# Substitutions in a minibinder against an Asteraceae glutathione transferase

The target is a glutathione transferase from Asteraceae.

Target sequence: MPNDAYEKAQARFWVKFIAEKCHRAIFKVISSHGEEQAVAEAHEQLQFLENELNVRGNKFFGGDNIGLVDICAGYTVFWAGAAEEAIGTEVVVTKDKFPKIREWCDNCINCQVVKDGLPPRESLVAYYKGWFGKP

Starting minibinder: GITEDDLDELEEIQAAEVIKMMKEAREEADKNGDSKKKKPQIAFIKMFLLWFTKLLELLKAVLKKQQ

A model of the two together, with the target as the first chain:
């Protein structure tokens, strides 16, 4: 049988990968206003996650229920999208290249537990504009 | 299921990476003498962590009510 040890190890690996590689790369794209090399690096790291989501084929990372990986990164597109809108950069996690990541994030942010913890998108955009939007 | 210890570990992993990125951004700004242009980037990174931490606190509260 699949055991909790293997699934826990997988969850820990992907949490660390997402935090250290995917989120870091996305932050660099936004910080550089979409520099081509930063975008290419982000796409390279995101491709690993996209591939894993395709192989798993689940609604959430580990199955039918929200889990630790989903809580870690299931709202990455939400946060990145608000920042991208606020500073006027192009979308990093494009639908044509990363349809599974986008579908997965949408599933996660529509989960009631996650939804209750997220700010309204417009409020987040306005907050980032307050920091960046002094033209 | 997901436990409070799991959420604490997740917070530690994410916070460590955010702190590292903020330190790197400060060092680059000091080298270039352009701290004004790095303030928005640092604020973006810091805000991501602050909201992530608030989400984890809400989830911990939900877990406690389920006990």
């Amino acid at each position: 049988m699949p055991n909790d040890a293997y699934e826990k190890a997988q969850a820990r690996f992907w949490v660390k990968f997402i935090a250290e590689k995917c989120h870091r790369a996305i932050f660099k794209v936004i910080s550089s206003h979409g520099e081509e090399q930063a975008v290419a690096e982000a796409h390279e790291q995101l491709q690993f996650l996209e591939n894993e989501l395709n192989v798993r084929g689940n609604k959430f990372f580990g199955g039918d229920n929200i889990g630790l990986v989903d809580i870690c990164a299931g709202y990455t597109v939400f946060w990145a999208g608000a920042a991208e809108e606020a500073i006027g950069t192009e979308v990093v996690v494009t639908k044509d290249k990363f349809p599974k990541i986008r579908e997965w994030c949408d599933n996660c942010i529509n989960c009631q537990v996650v939804k209750d913890g997220l700010p309204p998108r417009e409020s987040l955009v306005a907050y980032y504009k307050g920091w960046f939007g002094k033209p | 299921g997901i436990t409070e210890d799991d959420l604490d570990e997740l917070e530690e992993i994410q916070a460590a990476e955010v702190i590292k990125m903020m330190k790197e951004a400060r060092e680059e700004a000091d080298k270039n003498g352009d701290s004004k242009k790095k303030k928005p980037q640092i604020a973006f990174i810091k805000m991501f962590l602050l909201w992530f931490t608030k989400l984890l606190e809400l989830l911990k509260a939900v877990l406690k009510k389920q006990q």

All structures and effects described here are computed predictions, and no binding has been measured.

## Trial 1: F52V+L55A

In the binder's second helix, F52 rests on target Y75, and L55 on target Y75, V114 and G117. What happens when both shrink?

Prediction: The pair strongly destabilizes the complex, and no reliable binding position emerges. Smaller side chains probably leave this hydrophobic patch underfilled.

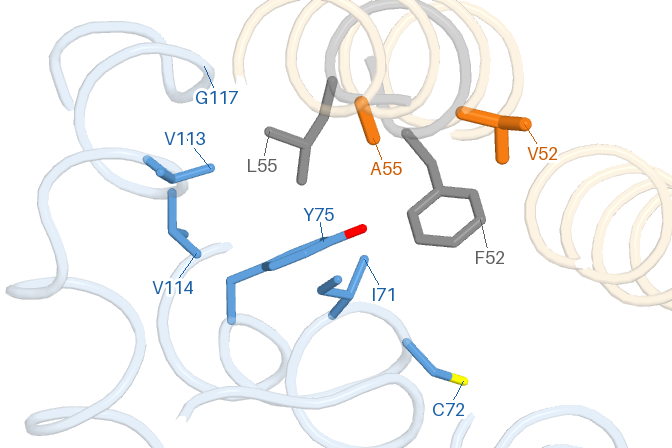
F52V+L55A overlaid on the earlier pose near target Y75, V114 and G117, with old side chains gray, new ones orange and target residues blue. Only one of the repeated predictions is pictured each time, with dashes for its possible hydrogen bonds; the description keeps to bonds found in a majority of the models.

## Trial 2: L7V+L56P

Binder L7, in the first helix, touches target L68, while L56, in the second, grazes target I71. How do valine and proline fare?

Prediction: Computed binding goes down, and the binder's placement becomes uncertain. Valine has less reach, and proline may disrupt the helix.

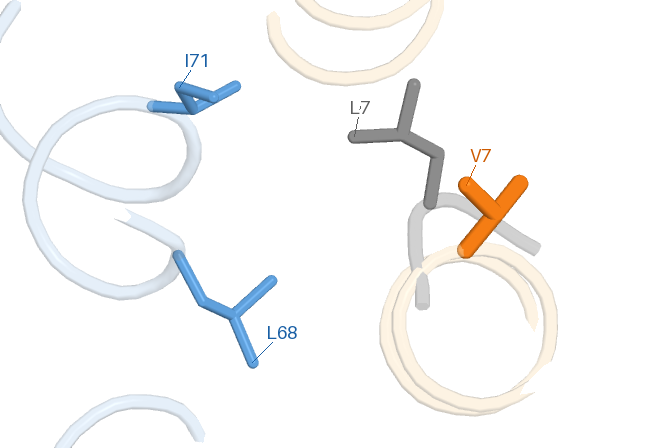
L7V near target L68 and I71.

## Trial 3: I2H+F48M

Binder I2, in the opening loop, meets target G67 and L68. F48, in the second helix, meets target H23 and W79. What do histidine and methionine do here?

Prediction: Together they are harmful, leaving no dependable pose. Added polarity or the missing aromatic ring could be responsible.

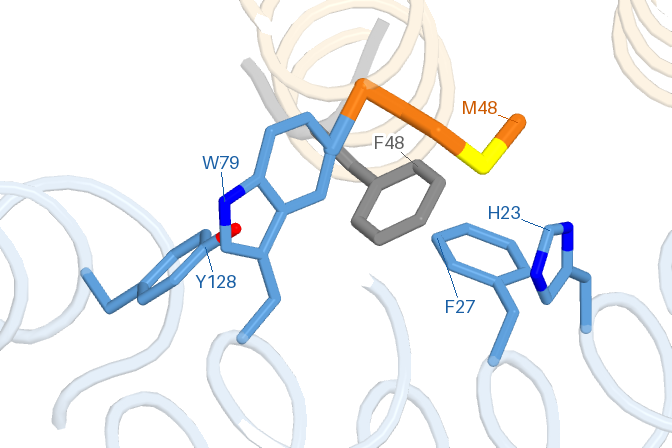
F48M near target H23 and W79.

## Trial 4: L7F+E24L+M47K

Binder L7 touches target L68, E24 forms a salt bridge with target R24, and M47 lies against target Y127 and Y128. What follows from replacing all three?

Prediction: The complex is destabilized, and its arrangement is unclear. Leucine cannot form the salt bridge, and lysine may bring charge into an aromatic patch.

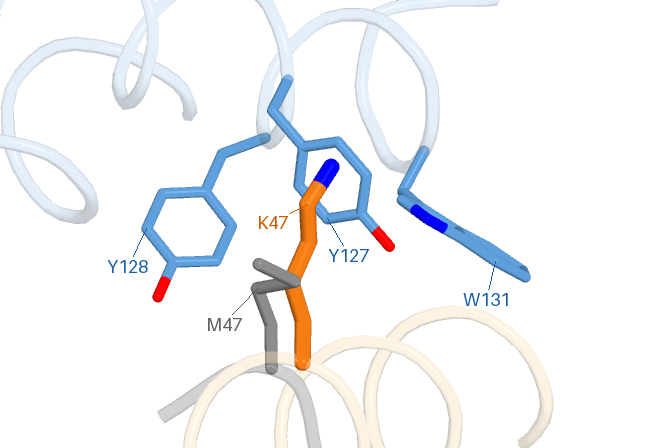
M47K overlaid on the earlier pose near target Y127 and Y128.

## Trial 5: Q41E

Q41, in the binder's second helix, only brushes target S31 and F132. Does a negative charge matter here?

Prediction: Q41E is helpful and joins the baseline, the best design so far. E41 rests on target F27, while binder M21 gains target H23 and M47 gains target W79. Better seating may explain the gain, as no new salt bridge appears.

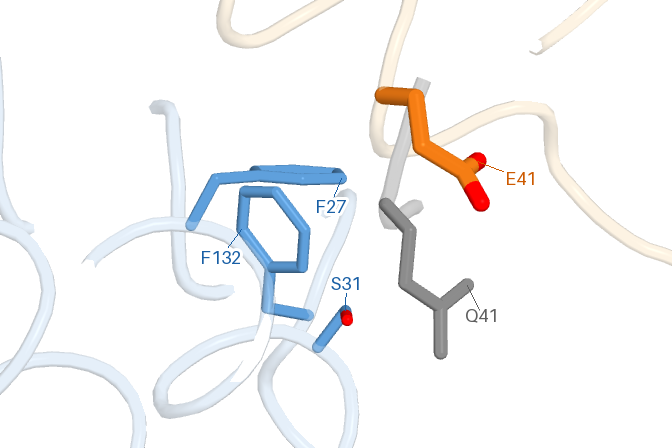
Q41E near target F27, S31 and F132.

## Trial 6: S35Y+P40K+F44D

In the second helix, binder S35 has no lasting target contact and P40 touches target F132. F44 nestles among target F27, I30, W79, Y128 and F132. How does this triple substitution compare?

Prediction: It stabilizes the complex and becomes the baseline. Y35 remains free of steady contact, K40 meets target W131, and D44 hydrogen-bonds to target Y128 while touching F27 and W131. Polar pairing or removal of a helical proline could contribute.

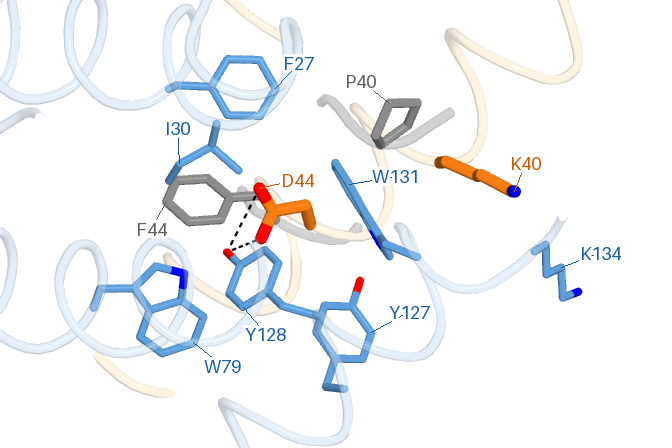
P40K and F44D near target F27, Y128 and W131.

## Trial 7: I2F+F52L

Binder I2 touches target G67, and F52 lies against target Y75. What if one position gains a ring and the other loses one?

Prediction: Computed binding goes down. F2 adds target L68 and I71, and L52 keeps Y75, but binder L10 loses target V15 and C72. The new packing may displace the first helix.

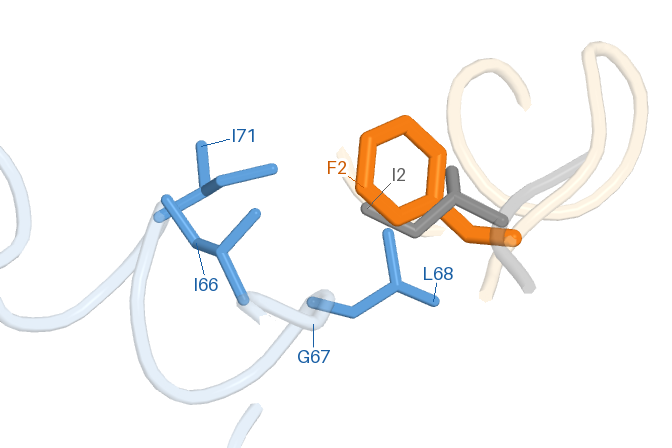
I2F near target G67, L68 and I71.

## Trial 8: E24D+E41F+W51F

Binder E24 pairs with target R24, E41 touches target F27 and S31, and W51 spans target Y75, W79, L118 and P119. What do these replacements change?

Prediction: The set is harmful. D24 and F41 hold no steady contacts, and F51 trades target L118 and P119 for H23 and T76. Shorter reach at 24 and 51 is a plausible cost.

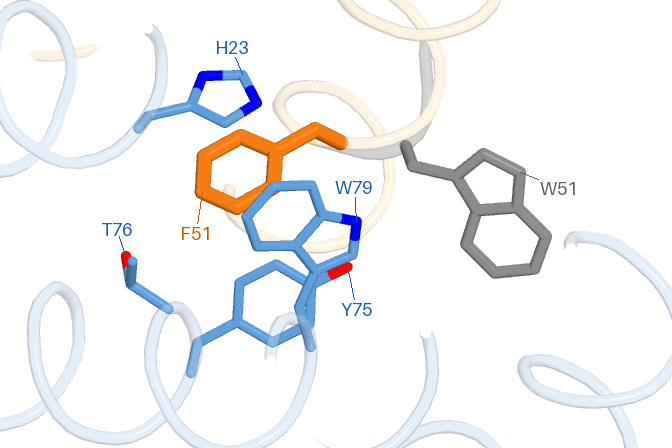
W51F near target H23, Y75, T76 and W79, with the old binder overlaid on the new pose.

## Trial 9: E17R

Binder E17, in the first helix, touches target A19 and sits between repulsion from target E20 and a salt bridge to target R24. What does reversing its charge do?

Prediction: Computed binding drops sharply. R17 hydrogen-bonds to target H23 and the A19 backbone, but binder M21 loses target H23, R24 and F27. Arginine probably crowds out its neighbor and may repel R24.

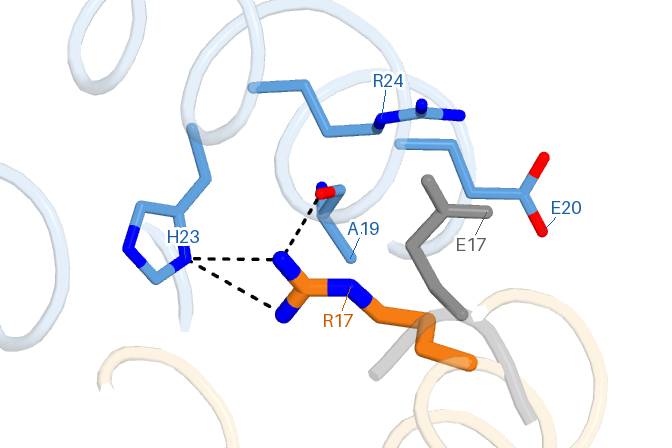
E17R near target A19, E20, H23 and R24.

## Trial 10: E17A+M47L

Binder E17 still faces target A19, E20 and R24, while M47 touches target W79 and Y127. How do alanine and leucine compare?

Prediction: The pair stabilizes the complex and is carried forward. A17 stays against target A19 and E20, and L47 keeps methionine's partners. Relieving repulsion may outweigh the lost salt bridge, though leucine could also contribute.

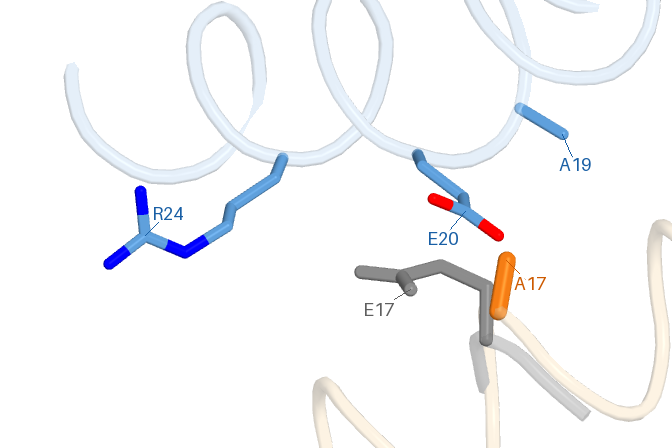
E17A near target A19, E20 and R24.

## Trial 11: A43D+F48M+W51D

Binder A43 skims target Y127. F48 contacts target H23, Y75, T76 and W79, and W51 covers target Y75, W79, L118 and P119. What results from two aspartates and a methionine?

Prediction: The combination is very harmful. The binder shifts, with D43 grazing target W131, M48 touching target H23 and F27, and D51 touching target W79 and hydrogen-bonding to Y128. That bond probably cannot replace the packing of two aromatic side chains.

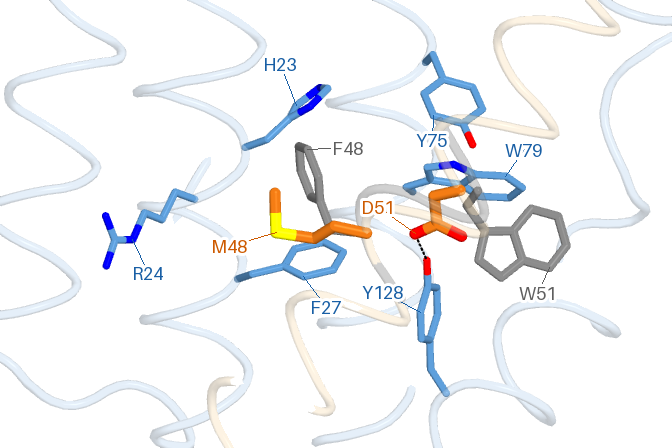
F48M and W51D near target H23, Y75, W79 and Y128, with the old binder overlaid on the new pose.

## Trial 12: E9D+L55F

Binder E9 forms a salt bridge with target R12, and L55 sits on target V114 and G117. What about a shorter acid and a larger hydrophobe?

Prediction: These substitutions destabilize the complex. D9 keeps the bridge and F55 adds target I71 and Y75, but binder W51 loses its packing on Y75. The rings may compete for space.

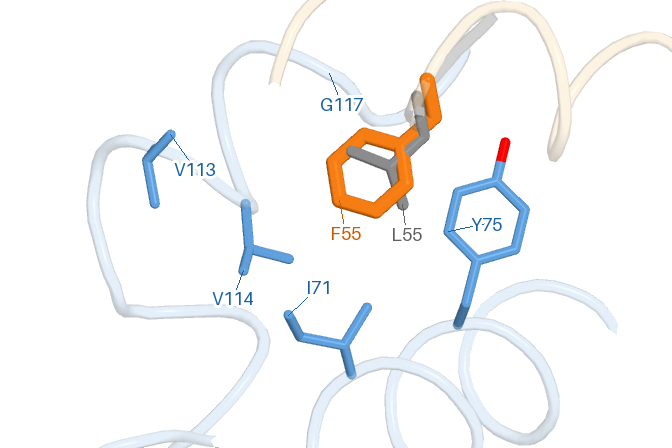
L55F near target I71, Y75, V114 and G117.

## Trial 13: Q14M

Q14, in the binder's first helix, lightly touches target A19, H23 and C72. How does a nonpolar side chain of similar length behave?

Prediction: Computed binding goes up, and Q14M enters the baseline. M14 settles on target A19, whose methyl group likely suits methionine better than an amide. The gain comes despite binder E41 losing target S31 and K40 losing target W131.

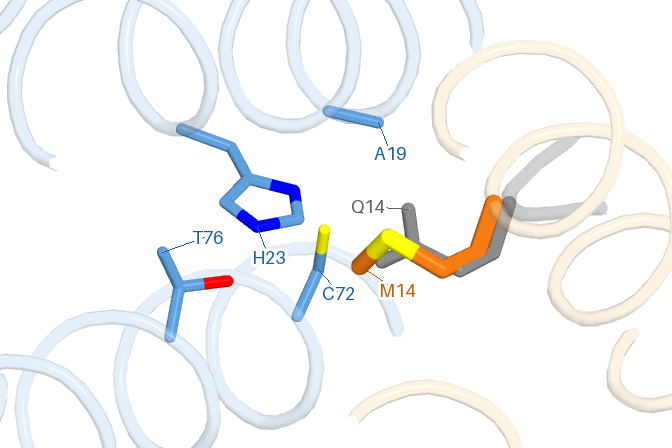
Q14M near target A19, H23 and C72.

## Trial 14: E24W+L58R

Binder E24 pairs with target R24, and L58 leans on target D116. What do tryptophan and arginine bring?

Prediction: The pair is harmful. W24 touches target R24, F27 and K28, and R58 hydrogen-bonds to the target D116 backbone. These contacts probably fail to offset two lost salt bridges, from binder E24 to target R24 and from binder E28 to target K28.

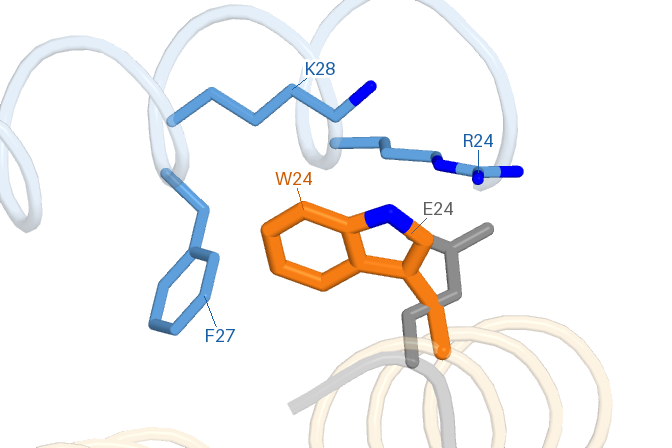
E24W near target R24, F27 and K28.

## Trial 15: L10F+A17G+F48R

Binder L10 fits among target V15, L68, I71 and C72. A17 touches target A19 and E20, and F48 meets target H23, Y75, T76 and W79. What happens when all three change?

Prediction: The complex is greatly destabilized. The binder moves, F10 retains only target V15, G17 has no lasting contact, and R48 lies near the like-charged target R24. Both lost packing and repulsion may matter.

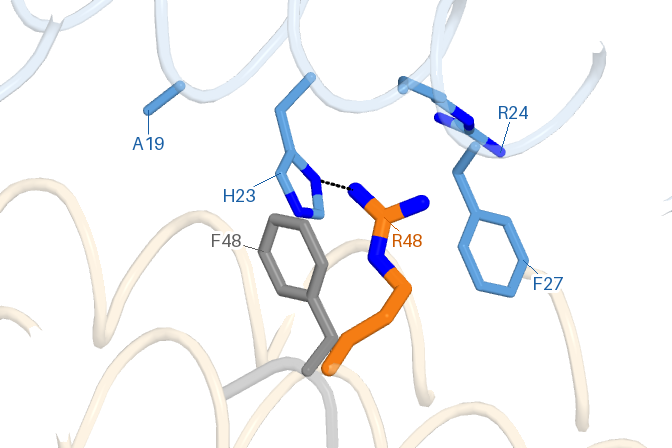
F48R near target H23 and R24, with the old binder overlaid on the new pose.

## Trial 16: F48I

Binder F48 packs against target H23, Y75, T76 and W79. Is isoleucine equivalent here?

Prediction: Computed binding falls steeply. I48 only grazes target H23, the binder shifts, and binder M21, E28 and K37 lose contacts. This lone substitution suggests that the site needs the flat ring, consistent with the losses in every trial placing methionine or arginine here.

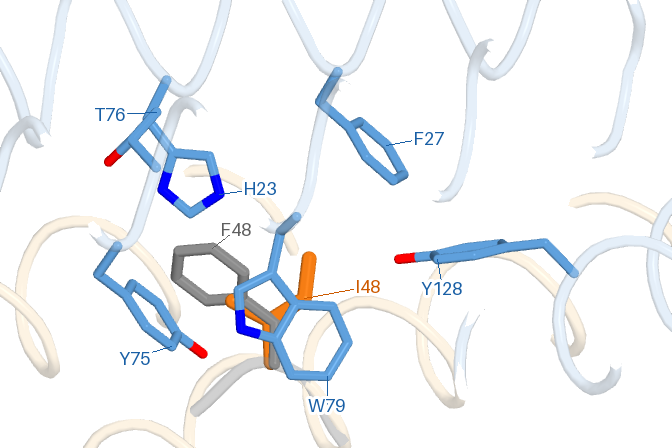
F48I near target H23, Y75, T76 and W79.

## Trial 17: M21S+K37D+D44V

Binder M21 rests on target H23 and R24, K37 hydrogen-bonds to the target S31 backbone, and D44 contacts target Y128 and hydrogen-bonds to Y127. What do these replacements do?

Prediction: They are strongly harmful. S21 and D37 scarcely reach the target, and V44 turns to target F27, I30, W79 and F132. Binder L47 and W51 lose W79, suggesting that the central packing is disturbed.

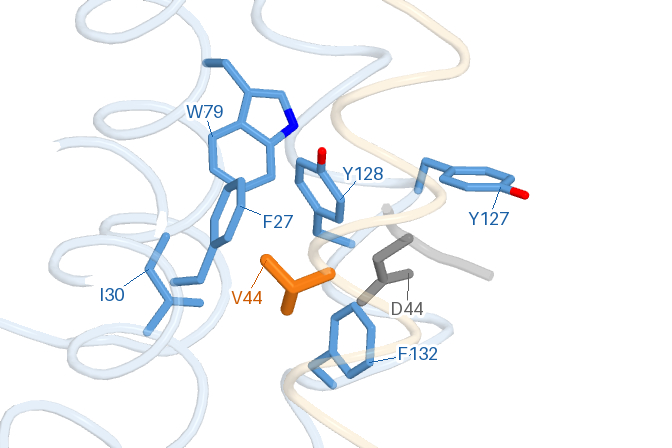
D44V near target F27, I30, W79 and Y127.

## What the predictions favor

The best design carries Q14M+E17A+S35Y+P40K+Q41E+F44D+M47L. Its predicted binding is far better than the starting design's, and its interface is modelled with confidence.

Final minibinder: GITEDDLDELEEIMAAAVIKMMKEAREEADKNGDYKKKKKEIADIKLFLLWFTKLLELLKAVLKKQQ

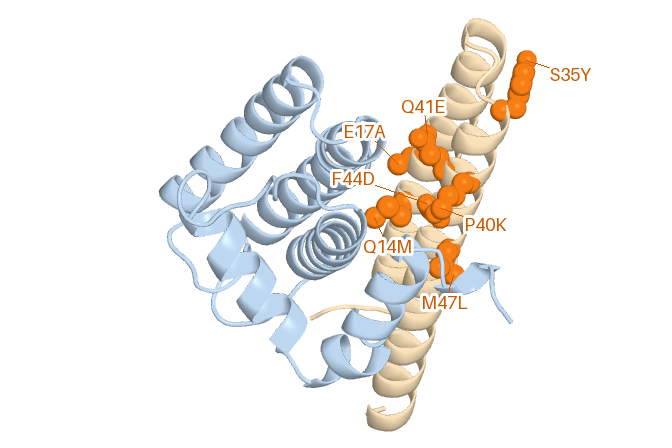
The final complex, with the target pale blue, the binder pale orange and substituted side chains as orange spheres.

The predictions favor an aromatic center, with binder F48, W51 and F52 around target Y75 and W79. Binder L10, L47 and L55 supply medium-sized hydrophobes around it. Facing target A19 and H23, the favored arrangement is methionine at binder 14 and 21 with a small alanine at 17.

Around this core, the best design pairs binder E9, K20, E24 and E28 with target R12, E20, R24 and K28, respectively. It also keeps glutamate at 41 and a hydrogen-bonding aspartate at 44. Many of these preferences rest on combined substitutions or on modelled contacts alone.

The clearest things to avoid are arginine at binder 17 and loss of the ring at 48. The predictions also discourage shrinking the central side chains, adding charge among them, or giving up salt bridges for extra bulk.